Minibinder design against a VapC family toxin

The binder covers a surface where hydrophobic side chains from neighbouring helices lie beside a polar, partly acidic rim, continuing over loops to the edge of a sheet. This surface belongs to a VapC family toxin of a type II toxin-antitoxin system from Pseudomonadota, and the binder is a helical protein of 74 residues. All structures and binding changes here come from computer prediction, with nothing measured in the lab.

Target sequence: MKLLLDTHLLLWAAESFDRLPSDAKTLMGAPENELYFSVASLWEIAIKCSLGRDDFRVDARVLRRSLLDNGYSELPILSEHAVAIDVLPPIHKDPFDRLLVAQATVEGITLLTVDARVAEYPGPVRRV

Starting binder sequence: SISEREIDRVVESVLDKLEGEITEAQREEFRGKLREVGLKLKYDKDNPFEATPENVERAVYKKNKELIAEARAQ

Predicted structure:
Amino acid sequence: MKLLLDTHLLLWAAESFDRLPSDAKTLMGAPENELYFSVASLWEIAIKCSLGRDDFRVDARVLRRSLLDNGYSELPILSEHAVAIDVLPPIHKDPFDRLLVAQATVEGITLLTVDARVAEYPGPVRRV
Amino acid sequence: SISEREIDRVVESVLDKLEGEITEAQREEFRGKLREVGLKLKYDKDNPFEATPENVERAVYKKNKELIAEARAQ
Repeated sequence: MKLLLDTHLLLWAAESFDRLPSDAKTLMGAPENELYFSVASLWEIAIKCSLGRDDFRVDARVLRRSLLDNGYSELPILSEHAVAIDVLPPIHKDPFDRLLVAQATVEGITLLTVDARVAEYPGPVRRV
Repeated sequence: SISEREIDRVVESVLDKLEGEITEAQREEFRGKLREVGLKLKYDKDNPFEATPENVERAVYKKNKELIAEARAQ
């Protein structure tokens, strides 16, 4: 199955594997599953890293190269993804998470998230 | 982290799933390219990802699918 990882899952996969939930490790460890990362997550990491956030200390360029080398697929942002945000219910206000939900919905890819509020969105969202 | 012997086991496991679908010449070519993927992950000092068996298998599996797709397009 195709799995889009939220931003924190990507960071933990790269730097803190032991912090991944056991359900996430199982899904990500199955080689037949295609793992995706969004350009939106790279952008979020770049912004928050420049702001000095302790939980965002990975260089986004290094992370992108490493994800690709580790067999992850890049999900670009398309205008269809951006406009699909407007149809999401106002469950929460994080623009990066809302874009990930929109991308997952438009592309028919399952979004994996640890955030209970993201998992409340209608669409292909799975809490781990 | 994964050993070179373990990388070779992963590569052979992926190639064994192709038995009867590729020629012996293709198998040898694929083995070299798949092994190179695993070695790159193991020895890339700038890569934050730990070269676990799971990470190596994912990368090898994806490269294998690319190689098969390329071979079938010819």

The binder's second helix faces target D69 and N70, the following loop lies across target A14 and S66, and the third helix runs past target M28, P31 and G71 to S73. Each mutant is made from the current lead, initially the starting design, and compared with it.

The predicted effect of F49Q with K62G is a large reduction in binding. In the lead, binder F49 rests against target A13, A14, S66, L67, N70 and Y72, while binder K62 lies on target G71 and hydrogen bonds to S73. Glutamine is a polar substitute for a nonpolar ring, and glycine removes a side chain and tends to loosen a helix. The mutant has no reliable placement on the target, and either swap could be responsible.

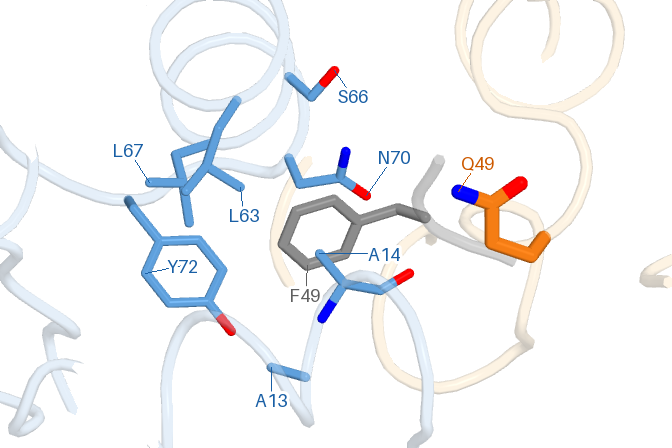
F49Q overlaid on the lead's pose by target A13, A14, L67 and Y72, with the old side chain gray, the new one orange and target residues blue. Dashes in these pictures mark polar contacts in a single prediction; a bond that most other predictions lack is treated as absent in the text.

Relative to the current lead, N47L with K62S makes a much poorer predicted binder. Binder N47 touches and hydrogen bonds to target S66, and leucine's side chain cannot form that bond. Serine at 62 is probably too short to reach target S73. The binding mode becomes uncertain, and the two effects cannot be separated.

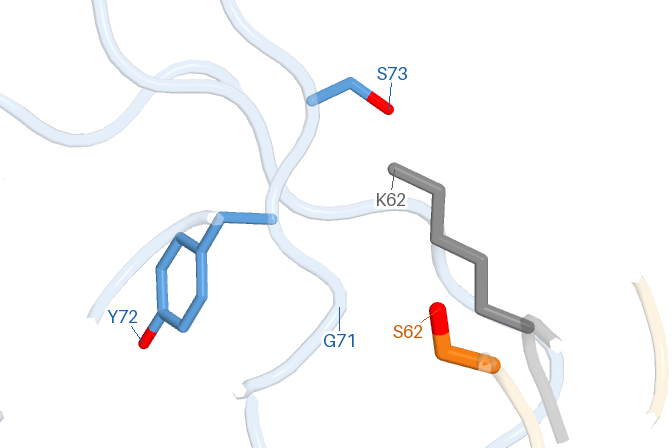
K62S beside target G71, Y72 and S73.

With E54M and R58K, modelled affinity falls steeply, and no trustworthy complex emerges. Binder E54 has no lasting contact, whereas binder R58 hydrogen bonds to the backbone of target M28 and leans on L35 and Y72. Lysine keeps the charge but lacks arginine's reach and flat guanidinium group. That is a plausible cause, though neither swap is tested alone.

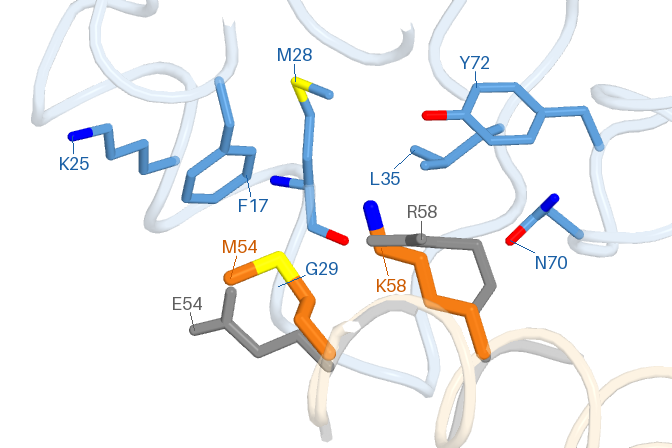
R58K and E54M overlaid on the lead's pose near target M28, G29, L35 and Y72.

Once E54A and A59V are introduced, binding is expected to decrease, though less severely than in the preceding mutants. Binder A59 sits against target N70, where a branched valine may be too bulky. Alanine at 54 removes no persistent contact, but the mutant's position is too uncertain to confirm which swap matters.

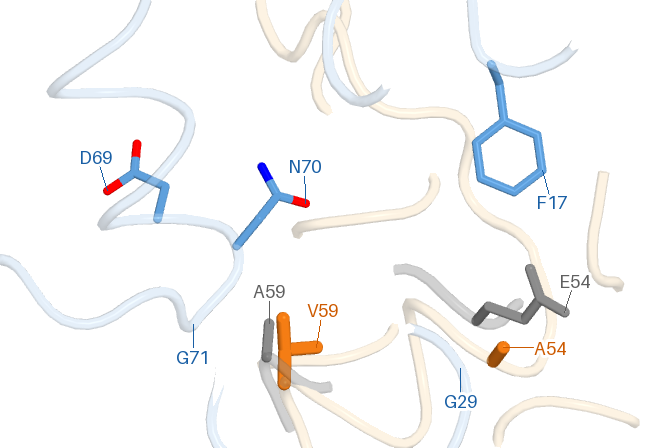
A59V and E54A near target G29, D69, N70 and G71.

The effect of K62Y alone, judged against the current lead, is a large drop in computed binding, with no dependable pose. This isolates binder position 62. The inference is that a slim, flexible lysine can lie over target G71 and still bond to S73, while a rigid, uncharged ring cannot do both.

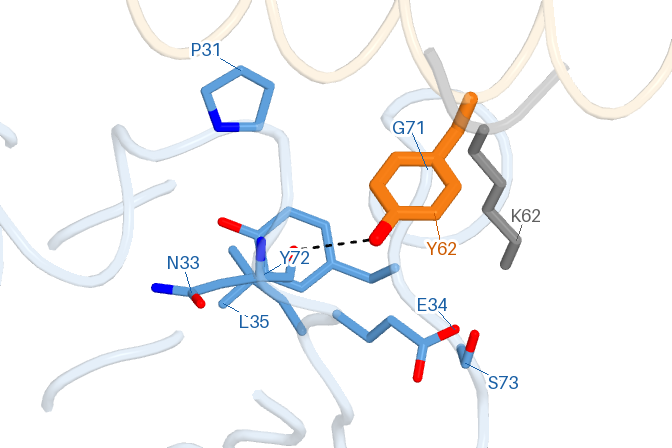
K62Y among target P31, E34, G71, Y72 and S73.

Relative to the current lead, P48L makes a far better predicted binder. Proline at binder 48 touches target A14, E15 and S66. Leucine keeps A14 and S66, gives up E15, and reaches the hydrophobic V62 and L63. The backbones of binder L48 and D46 now hydrogen bond to target S66, while binder N47 stops packing against it. Leucine probably helps both by covering greasy surface and by freeing a backbone that proline constrains and leaves without an amide hydrogen. This mutant becomes the lead.

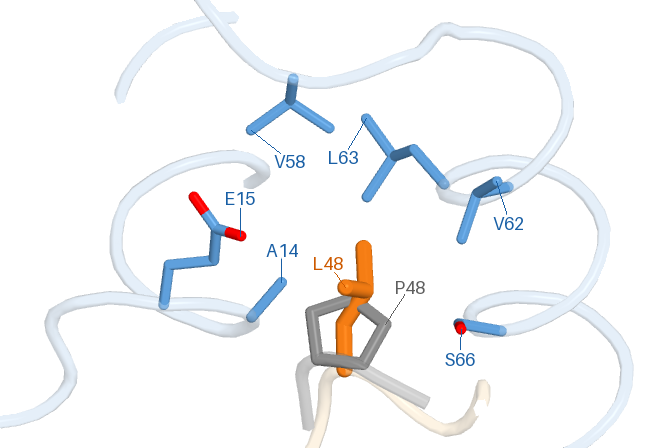
P48L beside target A14, E15, V62, L63 and S66.

With N55M and R58E, predicted affinity falls sharply and the binder has no well-defined position. Binder N55 only grazes target N70. Binder R58 bonds to the target M28 backbone and, in this lead, lies along L35, G71 and Y72. Glutamate is shorter and cannot donate a hydrogen bond to a backbone carbonyl, so it is the likelier cause, although methionine may contribute.

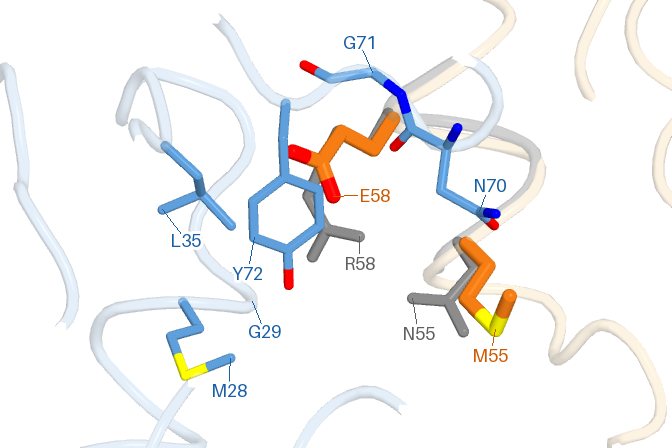
R58E and N55M overlaid on the lead's pose near target M28, L35, N70 and Y72.

Once F30Y and D46N are made, binding is expected to stay about level, and the lead is unchanged. Binder position 30 makes no sustained target contact with either ring. Binder 46 bonds to target S66 through its backbone, which asparagine does just as aspartate does.

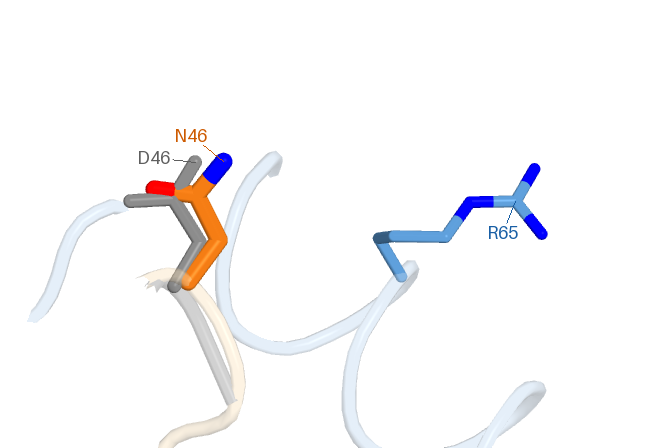
D46N near target R65.

The modelled effect of L41F with K62W is a large loss of binding. Binder L41 nestles against target D69 and N70, and in this lead binder K62 bonds to the target Y72 backbone as well as S73, while still covering G71. Tryptophan is unlikely to reproduce these bonds, and phenylalanine may crowd the rim. No credible pose remains to distinguish the two.

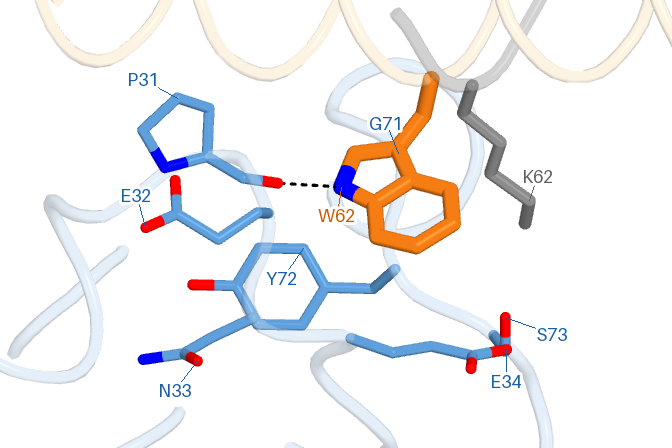
K62W among target P31, E34, G71, Y72 and S73.

Relative to the current lead, I22M with E54V makes a better predicted binder. Binder 22 stays clear of the target, and binder 54 only brushes target G29, before and after. The changes lie elsewhere: binder Y61 gains packing against target P31 and E32, while binder K65 loses its salt bridge to target E34. The third helix may settle a little differently, but contacts at the swapped positions do not explain the gain. Both swaps pass into the new lead.

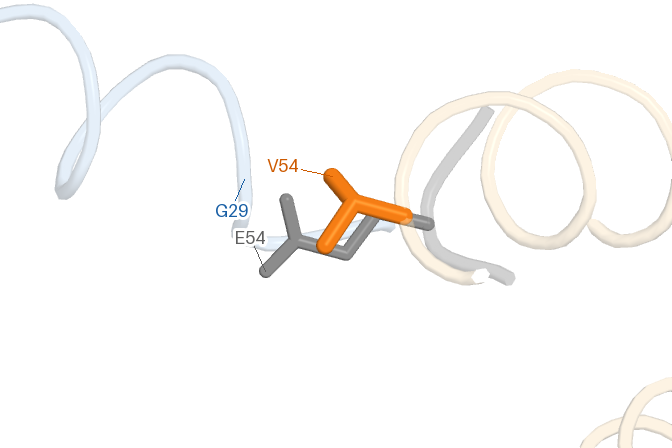
E54V near target G29.

With V60A, computed affinity falls a long way, and the complex is no longer reliably modelled. Binder V60 has no regular contact with the target, so the interface offers no direct explanation. Valine may support the binder's core, holding the third helix where R58 and K62 can reach the target.

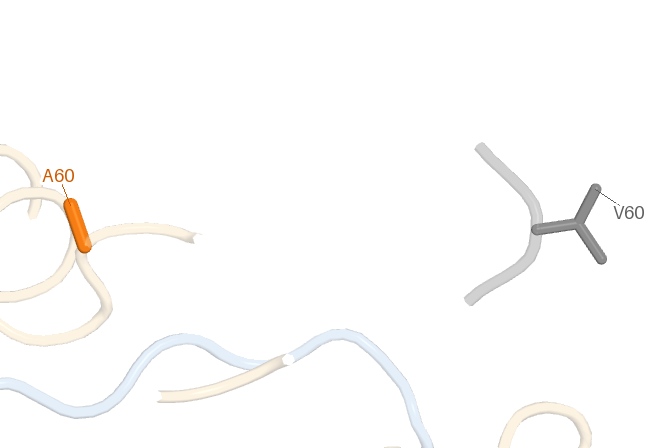
V60A overlaid on the lead's pose, with no target residue close enough to draw.

Once A25G and D46N are combined, binding is expected to remain much as in the lead, which is retained. Binder 25, in the second helix, does not engage the target as either residue. Asparagine at binder 46 again preserves the backbone bond to target S66, suggesting that a charge is unnecessary here.

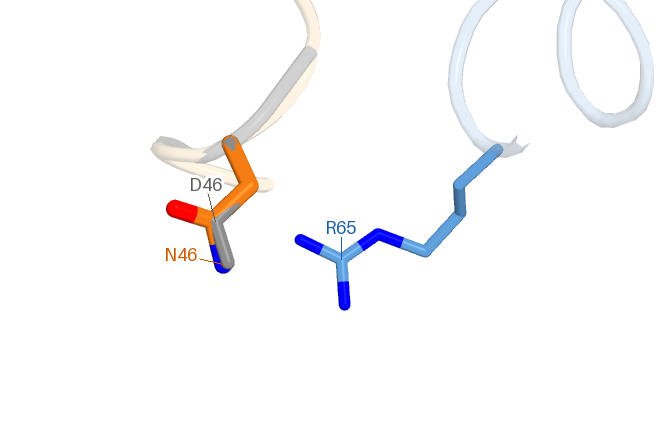
D46N beside target R65.

The predicted effect of A25G alone is neutral, so it is not carried forward. Glycine makes no contact, just as alanine makes none. The backbone bond from binder D46 to target S66 disappears without evident cost, so that bond seems dispensable.

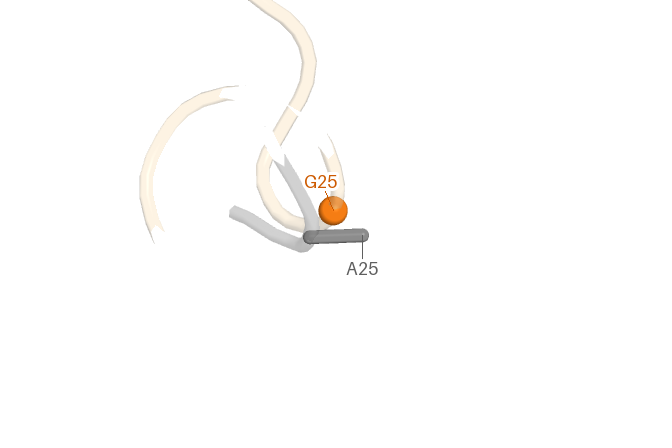
A25G, with no target residue near enough to show.

Relative to the current lead, M22I makes a roughly equivalent predicted binder, and the lead keeps methionine. Neither residue holds a target contact. Binder N47 regains packing on target S66, while binder L41 loses target N70 and binder D46 loses its bond to S66. Because this reversal leaves E54V in place, it points to valine as the source of the paired swaps' gain.

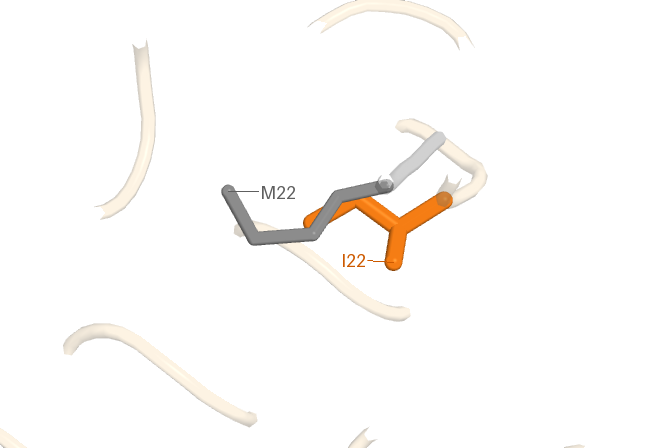
M22I, with no target residue within drawing range.

With F49L and A59Q, modelled affinity drops heavily and no convincing arrangement is found. Leucine is hydrophobic but may be too small to cover the patch that binder F49 spans, from target A13 and A14 to L67 and Y72. Glutamine may also be too large where binder A59 meets target N70. Both readings fit the earlier mutants, but neither is isolated.

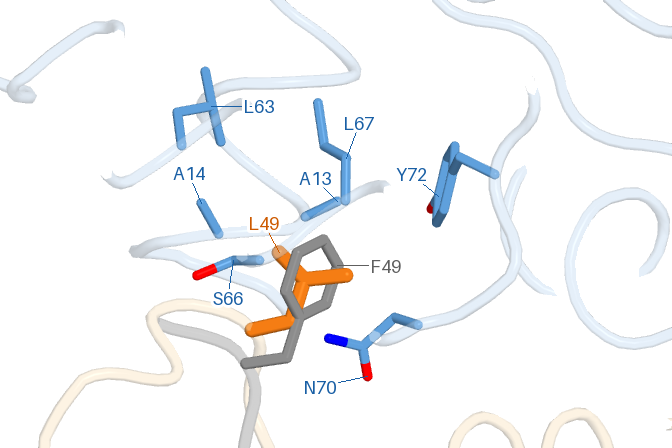
F49L among target A13, A14, L63, S66, L67, N70 and Y72.

Once L41M and Y61Q are introduced, binding is expected to decrease greatly. Methionine at binder 41 keeps target N70 but loses D69. Glutamine at binder 61 only skims target P31, whereas tyrosine rests on P31 and E32. Binder R58 also loses its packing on target Y72, and binder K62 its bond to target S73. The ring may help seat the third helix, though the swaps cannot be judged separately.

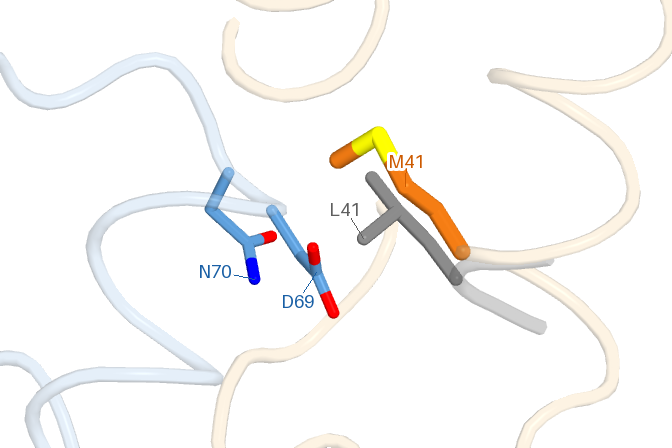
L41M beside target D69 and N70.

The effect of N47L with K62N, judged against the current lead, is a large predicted reduction, leaving the pose unresolved. In this lead binder N47 hydrogen bonds to target N70, which leucine's side chain cannot do. Asparagine at binder 62 is polar but probably too short to lie over target G71 and reach the Y72 backbone and S73. Either loss could contribute.

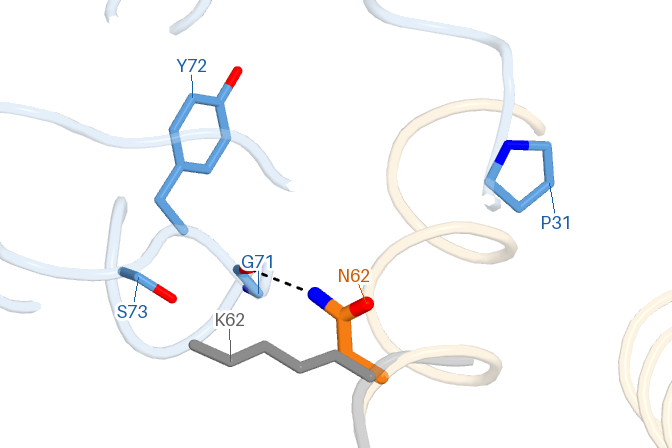
K62N near target P31, G71, Y72 and S73.

The best design overall carries I22M, P48L and E54V. It is predicted to bind far better than the starting design, with a confidently modelled interface.

Final binder sequence: SISEREIDRVVESVLDKLEGEMTEAQREEFRGKLREVGLKLKYDKDNLFEATPVNVERAVYKKNKELIAEARAQ

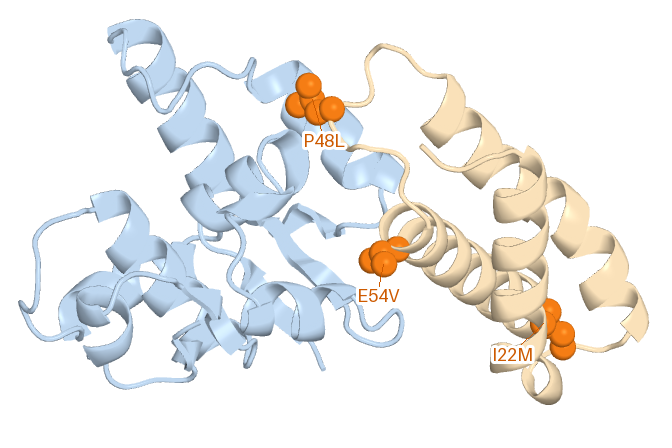
The whole final complex, with the target pale blue, the binder pale orange and side chains that differ from the start as orange spheres.

The predictions favor a binder that covers the target's hydrophobic patch from its loop. Leucine at binder 48 reaches target A14, V62 and L63 and bonds through its backbone to S66, and it is the best-supported improvement. Beside it, they favor keeping phenylalanine at 49 against target A13, L67 and Y72.

Along the third helix, they favor long, basic hydrogen bond donors: arginine at 58 for the target M28 backbone, and lysine at 62 for the Y72 backbone and S73. Every mutant altering either fares worse, though only K62Y is tested alone. Small alanine at 59, tyrosine at 61 over target P31, and valine at 54 and 60 complete this side. At the rim of target D69 and N70, the preferred design retains binder K40 for a salt bridge, L41 for packing and N47 for a hydrogen bond. The evidence for 41, 47, 49, 58, 59 and 61 comes only from paired swaps, and K40 is never varied.

Binder positions 22, 25, 30 and 46 tolerate the swaps tried. The predictions argue against proline at 48, short or aromatic residues at 62, added bulk at 59, and trimming V60, which appears to matter even without a steady target contact.